# Nanobody mutants against a cyanobacterial plasmid stabilization protein

Target, a plasmid stabilization system protein from Cyanophyceae (possibly a single domain): MQPDDQVRIINALDTLVKDFTGLDIKSLKGRPELRLRVGKYRVLFIEDKDNQLYVIAAIGSRGDVYK

Starting nanobody (VHH): QVQLVESGGGLVQAGGSLRLSCAVSGRASRVLTMGWFRQAPGKEREFVAGIYLLKDRTYVADSAKGRFTISRDNAKNSVYLQMDSLKPEDTALYYCAARDSTPKNLEDLGGGEAYWGQGTQVTVSS

The predicted pose of the binder on its target:
Amino acid sequence: MQPDDQVRIINALDTLVKDFTGLDIKSLKGRPELRLRVGKYRVLFIEDKDNQLYVIAAIGSRGDVYK
Amino acid sequence: QVQLVESGGGLVQAGGSLRLSCAVSGRASRVLTMGWFRQAPGKEREFVAGIYLLKDRTYVADSAKGRFTISRDNAKNSVYLQMDSLKPEDTALYYCAARDSTPKNLEDLGGGEAYWGQGTQVTVSS
Repeated sequence: MQPDDQVRIINALDTLVKDFTGLDIKSLKGRPELRLRVGKYRVLFIEDKDNQLYVIAAIGSRGDVYK
Repeated sequence: QVQLVESGGGLVQAGGSLRLSCAVSGRASRVLTMGWFRQAPGKEREFVAGIYLLKDRTYVADSAKGRFTISRDNAKNSVYLQMDSLKPEDTALYYCAARDSTPKNLEDLGGGEAYWGQGTQVTVSS
């Protein structure tokens, strides 16, 4: 993973916690995770409402992250 | 599948108030954005108000700003449009819309992959 891609993912995760405005999020059919798209990468995460946080389940490219 | 059912429409005098409800059923947990559109006879459908469900972030169209409020019930799969200071120009068929994604602009919520209700009529008399 290129350093610039790592920074973009970290910035997007920071935005997700604070003010997710402008983030590309989609729910997934047949799975509980939400998908955040950051360039060519996808972040799968779950909202933990009881603890008011997001749990990162996977980070990867489009083809790899859904394994 | 997601199903949307609007309710709360009716006839009201100018200056009055109405509260529209949109009940979500089916795979409601997949819905990430919801909102309201309206269509008057002979006009194109227009965005009224929208909400991102993850953070309860809202946006209201300029024509309704200060008069309409969109909200959701924490415990229910429902979204509401509180309409105050109603004008005859607000007369329209009001549609609830939902998406399983977060559009950059809530005005675009009604794009090609949106789910729609059947609509509820709001008529404001002078």

The site centred on the target's Asp19–Leu23 loop and Ile25–Ser27 strand, with Leu34 and Tyr54 nearby. Initially, the binder's Leu32 (CDR1) lay along the strand, Tyr52, Leu54 and Lys55 (CDR2) gathered around target Phe20, and CDR3 hydrogen-bonded to the strand's backbone. Numbering is sequential along each chain, not an antibody scheme.

All structures were models, and binding effects were predicted from their interfaces, not measured. Each mutant was built on and compared with the parent sequence, the best design at that point.

## 1. p.Arg30Tyr + p.Thr102Val

This mutant was a better predicted binder and became the parent sequence. In CDR3, Val102 kept threonine's packing against target Phe20 and Ile25, but exchanged hydrogen bonds to the Leu23 and Ile25 backbone for a main-chain bond to Gly22. A nonpolar side chain plausibly suited those hydrophobic neighbours. In CDR1, Tyr30 only grazed target Ser27, giving up arginine's backbone bond there and its contact with Lys29. Either mutation could have supplied the gain.

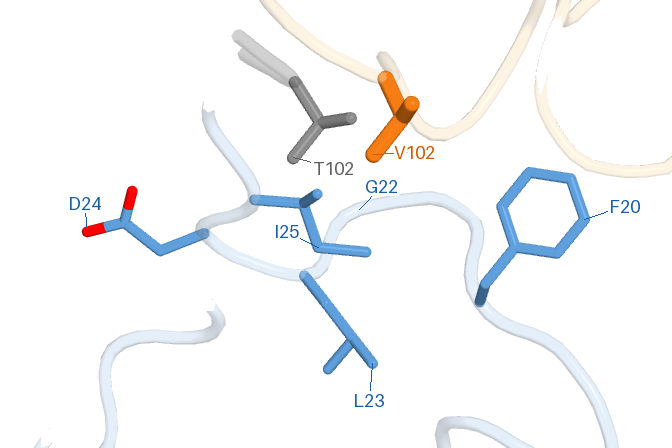
p.Thr102Val beside target Phe20, Gly22 and Ile25, with the old side chain gray, the new one orange and target residues blue. Dashes in these pictures mark polar contacts in a single prediction; the description keeps to bonds found in a majority of the models.

## 2. p.Arg27Glu + p.Lys104Ser

Predicted binding was reduced. Glu27 in CDR1 removed a like-charge pairing with target Lys29 but formed no salt bridge. In CDR3, Lys104 had paired with target Asp19 and rested on Thr21, whereas the short, neutral serine only brushed Thr21. Losing that charge pair may have outweighed any relief from repulsion.

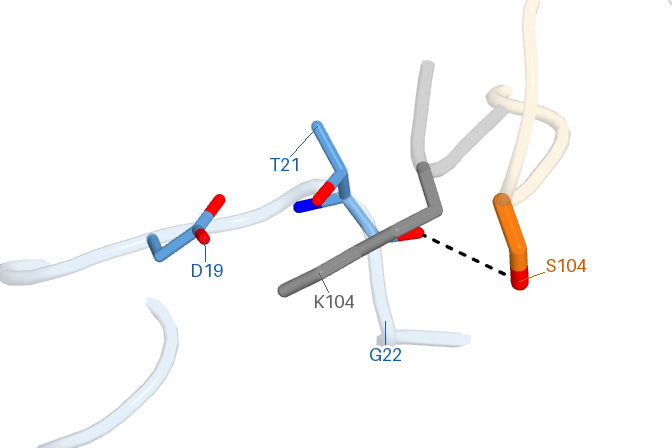
p.Lys104Ser near target Asp19, Thr21 and Gly22.

## 3. p.Tyr52Phe + p.Asp100Glu

The mutant scored far below the parent sequence. Without its hydroxyl, binder residue 52 no longer lay against target Phe20 and Thr21. Glu100 in CDR3 made a main-chain bond to target Ser27 but lost aspartate's salt bridge to Lys26. Keeping a ring or a charge did not guarantee keeping its contacts.

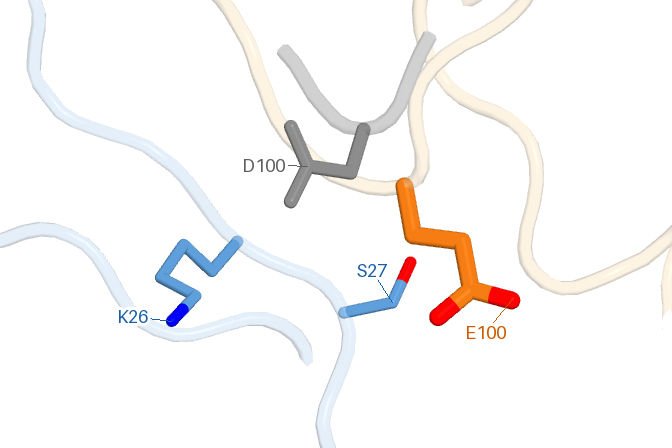
p.Asp100Glu beside target Lys26 and Ser27.

## 4. p.Lys55Arg + p.Pro103Tyr

This was a poorer predicted binder. Arg55 retained lysine's packing on target Phe20 and Tyr54, adding a salt bridge to Glu47 and a hydrogen bond to Tyr54. Tyr103, like proline, hardly reached the target. However, the binder's Asp100 and Lys104 lost their salt bridges, suggesting that a CDR3 shift cost more than arginine gained.

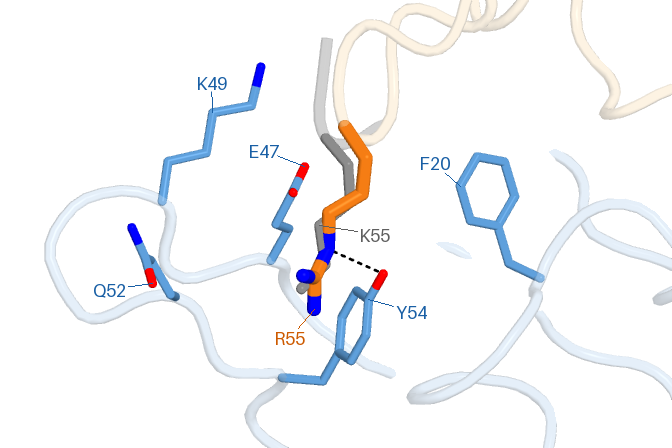
p.Lys55Arg among target Phe20, Glu47 and Tyr54.

## 5. p.Arg57Lys + p.Arg99Lys

Predicted binding was improved, and both mutations were carried forward. Lys57 in CDR2 preserved arginine's salt bridge to target Asp19 and its contact with Phe20. Residue 99 in CDR3 had no lasting target contact in either form, so the contacts left the gain unexplained.

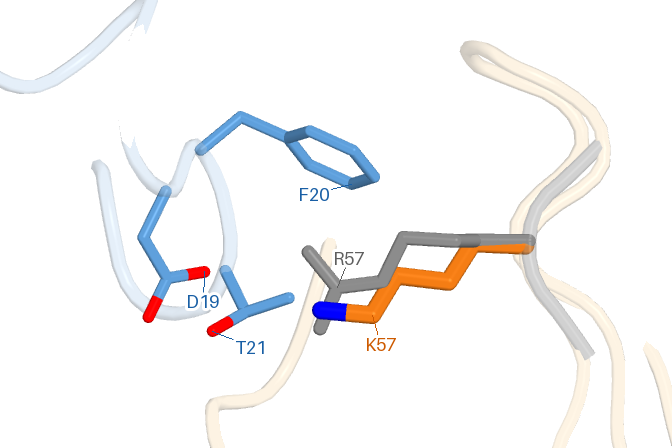
p.Arg57Lys beside target Asp19 and Phe20.

## 6. p.Leu32Trp + p.Leu54Val

Predicted binding fell sharply, and the mutant could not be placed reliably on the target. The binder's Leu32 had covered target Ile25 and Lys26, while its Leu54 touched Phe20, Glu47 and Tyr54. Tryptophan may have been too bulky for the strand, valine too short to reach its partners, or both.

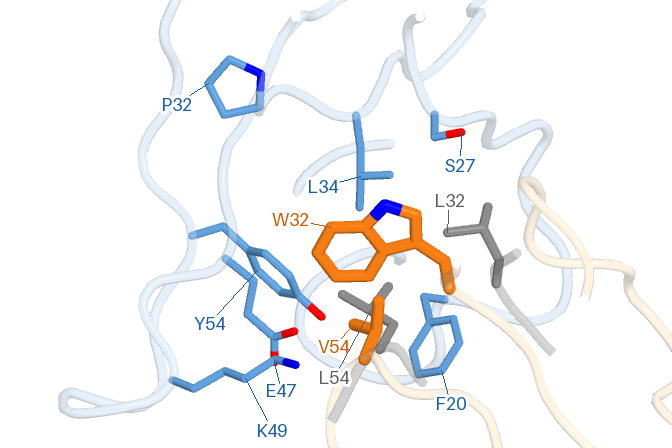
p.Leu32Trp + p.Leu54Val with target Phe20, Ser27, Leu34, Glu47 and Tyr54.

## 7. p.Lys55Asn + p.Val102Tyr

The mutant was a much poorer predicted binder, with no dependable binding orientation. Both original residues had touched target Phe20, Lys55 alongside Tyr54 and Val102 alongside Ile25. Asparagine lacks lysine's long aliphatic stem, and tyrosine could have crowded the space valine filled.

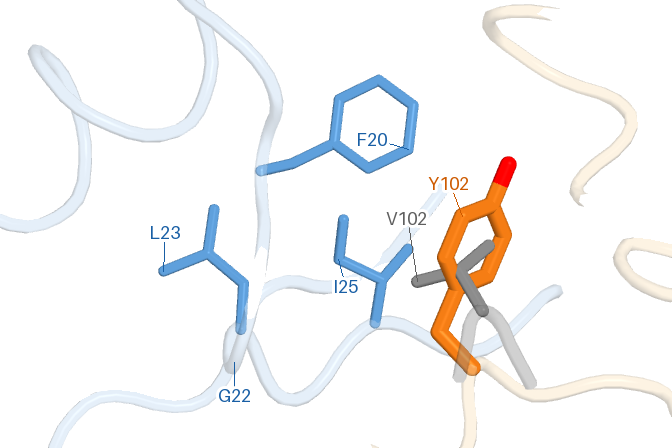
p.Val102Tyr near target Phe20, Gly22 and Ile25.

## 8. p.Leu53Lys + p.Lys55Trp + p.Asn105Arg

This mutant scored above the parent sequence and replaced it. Trp55 kept the contacts with target Phe20 and Tyr54, hydrogen-bonded to the latter, and spread across Glu47–Lys49, Gln52 and Leu53. The binder's Lys53 lost leucine's backbone bond to target Lys49, and residue 105 in CDR3 still made no steady contact. The broad indole ring was the most visible addition, although its contribution was not isolated.

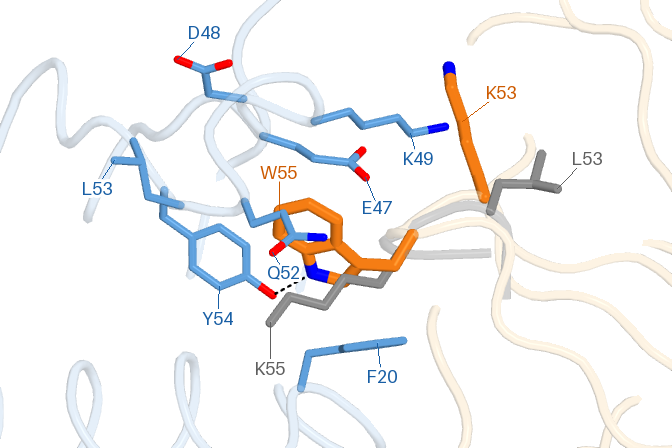
p.Leu53Lys + p.Lys55Trp with target Phe20, Glu47, Lys49 and Tyr54.

## 9. p.Tyr30Leu + p.Leu54Phe + p.Asp100Glu

Predicted binding was greatly reduced. The binder's Phe54 kept contact with target Leu34 but left Phe20 and Glu47, and neighbouring Trp55 also came away from Glu47, as though the added ring had displaced CDR2. Glu100 again failed to pair with target Lys26. Leu30 lost tyrosine's contact with target Lys29.

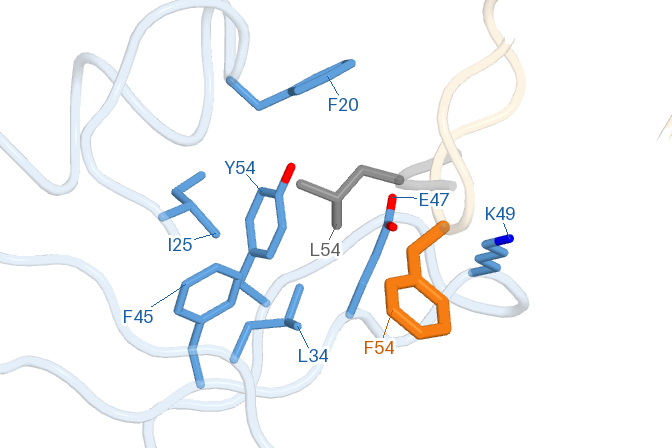
p.Leu54Phe among target Phe20, Leu34 and Glu47.

## 10. p.Ser29Val + p.Asp56Tyr

The mutant scored well below the parent sequence, and its position on the target was uncertain. Ser29 in CDR1 had bonded through its backbone to target Ser27, and Asp56 in CDR2 had formed a salt bridge with target Lys49. Neutral tyrosine could not replace that pairing, while branched valine may have altered CDR1.

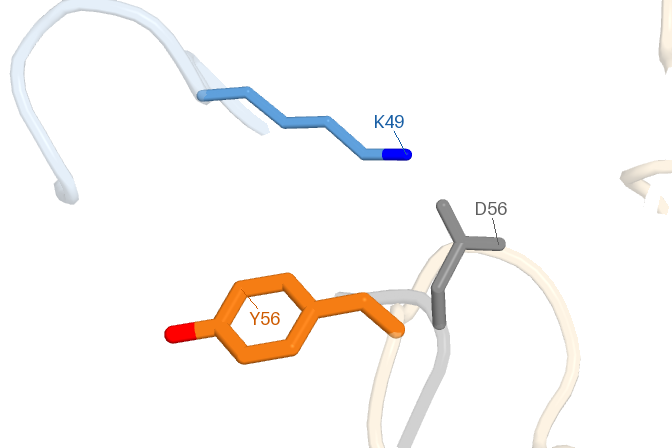
p.Asp56Tyr near target Lys49, with the mutant laid onto the earlier design's pose.

## 11. p.Leu32Tyr + p.Val102Thr

This pair gave a far poorer predicted binder. The binder's Tyr32 touched target Leu34 instead of Ile25 and Lys26. Thr102 regained a hydrogen bond to the target's Leu23 backbone but lost valine's packing on Phe20 and Ile25. Both thus left Ile25, and the extra polar bond apparently did not compensate.

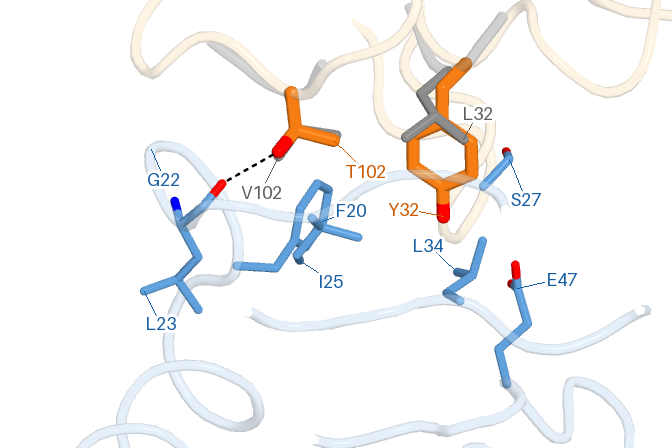
p.Leu32Tyr + p.Val102Thr with target Phe20, Leu23, Ile25 and Leu34.

## 12. p.Lys53Gly + p.Trp55Gly + p.Val102Pro

Predicted binding dropped steeply. The binder's Gly53 and Gly55 made backbone bonds to target Lys49 and Glu47, respectively, but all of tryptophan's packing vanished. The glycines probably also loosened CDR2. Pro102 still touched target Phe20 and Ile25 but lost the main-chain bond to Gly22, consistent with proline's lack of an amide hydrogen.

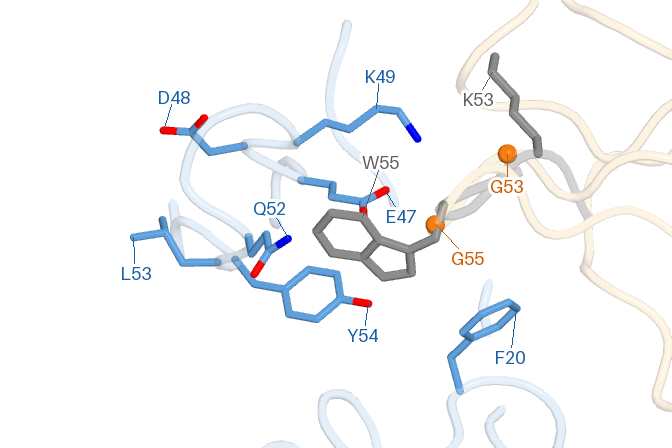
p.Lys53Gly + p.Trp55Gly with target Phe20, Glu47, Lys49 and Tyr54.

## 13. p.Ser29Thr + p.Tyr30Arg + p.Tyr52Phe

The mutant scored far below the parent sequence. The binder's Thr29 lost serine's backbone bond to target Ser27, although Arg30 made one instead. Phe52 held on to target Phe20 but not Thr21. CDR3 also lost its bonds to target Lys26 and Gly22, so the cost may have extended beyond the mutated loops.

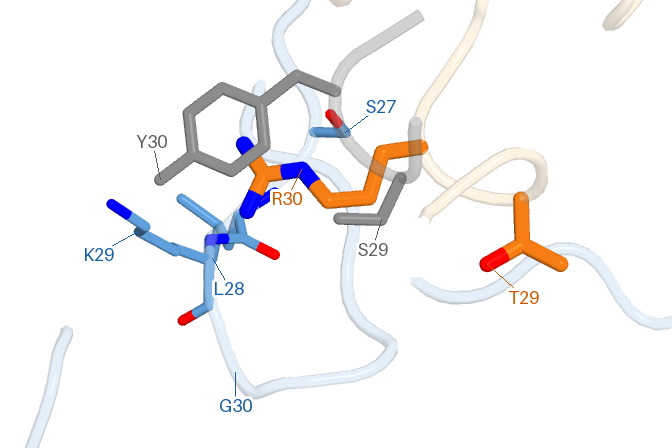
p.Ser29Thr + p.Tyr30Arg beside target Ser27, Leu28 and Lys29.

## 14. p.Thr33Ala + p.Trp55Lys

This was a better predicted binder and became the new parent sequence. The restored Lys55 covered less surface than tryptophan, but kept target Phe20, Tyr54 and the backbone bond to Glu47, and hydrogen-bonded to the Val17 backbone. The binder's Val102 also gained contact with target Thr21. Residue 33 in CDR1 had no steady contact before or after, so any effect was presumably indirect. Tryptophan's wide footprint was evidently dispensable here.

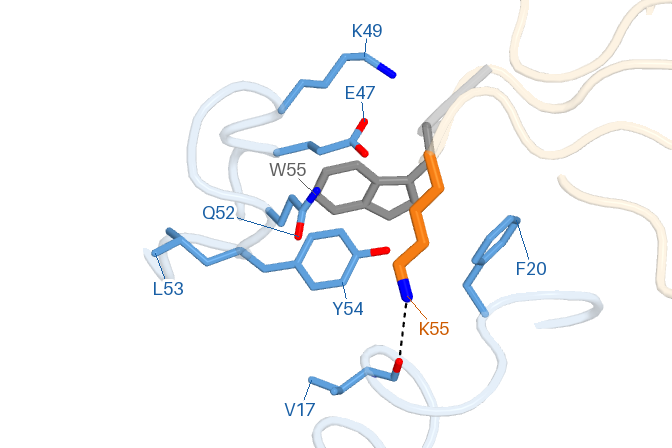
p.Trp55Lys among target Val17, Phe20, Glu47 and Tyr54.

## 15. p.Ser29Asn + p.Asp56Leu

Predicted binding was much reduced. Neither new residue stayed in contact with the target. Ser29 had only skimmed target Ser27, but Asp56 had paired with Lys49, making the lost salt bridge the likelier cause. As in mutant 10, both positions changed together, so this remained an inference.

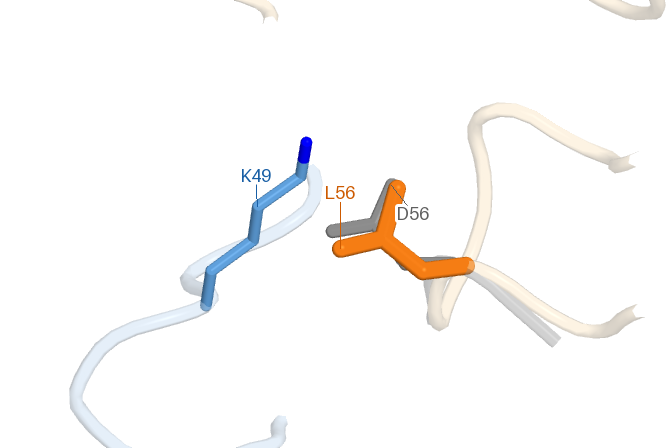
p.Asp56Leu near target Lys49.

## 16. p.Ser29Phe + p.Lys53Arg

The mutant was a poorer predicted binder. The binder's Phe29 found no stable partner, while Arg53 kept lysine's backbone bond to target Lys49. Farther away, Val102 lost its bond to target Gly22 and Lys104 its salt bridge to Asp19, hinting that the whole nanobody had settled differently.

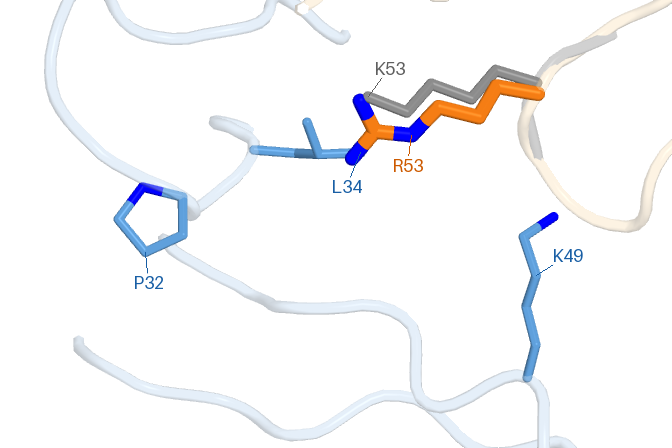
p.Lys53Arg near target Pro32, Leu34 and Lys49.

## 17. p.Tyr30Phe + p.Lys53Arg

Predicted binding fell a long way. The binder's Phe30 lay against target Ser27–Lys29, where tyrosine had made only light contact, and Arg53 swapped the Lys49 backbone bond for a salt bridge to Glu47. Meanwhile, Lys55 lost its hold on target Val17, Glu47 and Tyr54. The new contacts seemed to come at the expense of more useful ones.

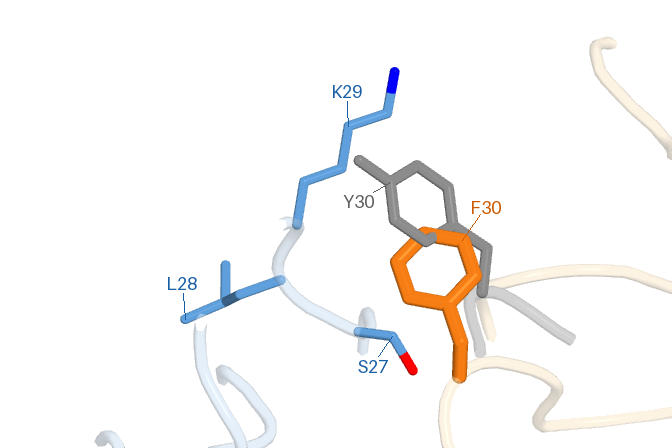
p.Tyr30Phe beside target Ser27, Leu28 and Lys29.

## 18. p.Tyr30Leu + p.Gly111Arg

Predicted binding was essentially unchanged, and the parent sequence was retained. Leu30 only grazed target Ser27, much like tyrosine, and residue 111 in CDR3 made no steady contact either way. This tolerance suggested that mutant 9 had suffered mainly from p.Leu54Phe, p.Asp100Glu or both.

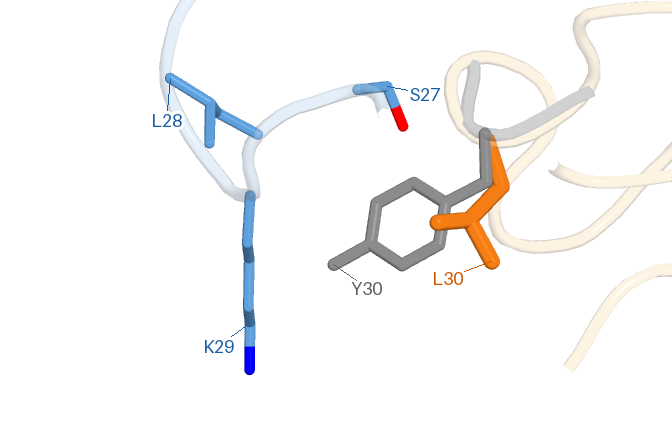
p.Tyr30Leu beside target Ser27, Leu28 and Lys29.

## Resulting design

Mutant 14 was the best overall: QVQLVESGGGLVQAGGSLRLSCAVSGRASYVLAMGWFRQAPGKEREFVAGIYKLKDKTYVADSAKGRFTISRDNAKNSVYLQMDSLKPEDTALYYCAAKDSVPKRLEDLGGGEAYWGQGTQVTVSS

It carried p.Arg30Tyr + p.Thr33Ala + p.Leu53Lys + p.Arg57Lys + p.Arg99Lys + p.Thr102Val + p.Asn105Arg. It was a far better predicted binder than the starting nanobody, and its interface was modelled with confidence.

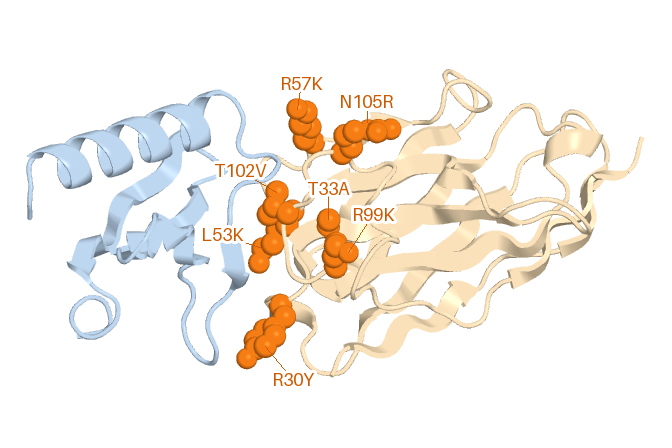
The final complex, target pale blue and binder pale orange, with side chains that differ from the start as orange spheres.

## What the predictions favored

The predictions favored close nonpolar cover of target Phe20, Ile25 and Leu34, provided by leucines at binder positions 32 and 54, tyrosine at 52 and valine at 102, whose backbone also bonded to target Gly22. Position 55 suited a side chain large enough to span target Phe20 and Tyr54, with lysine in the best design and tryptophan also accommodated.

Around this core, the favored designs matched the target's charges: binder Asp56 with Lys49, Asp100 with Lys26, and Lys104 with Asp19. Position 30 was peripheral and accepted tyrosine or leucine.

The models argued against aromatic rings at binder positions 32, 54 and 102, valine at 54, small residues at 55, and neutral residues at 56 or 104. Even conservative changes, namely Phe52, Arg53 and Glu100, appeared only in poorer predicted binders, as did every replacement of Ser29. Because mutations always came in combination, these preferences were inferred rather than isolated. New contacts generally did not improve predicted binding when the established CDR2 or CDR3 contacts gave way.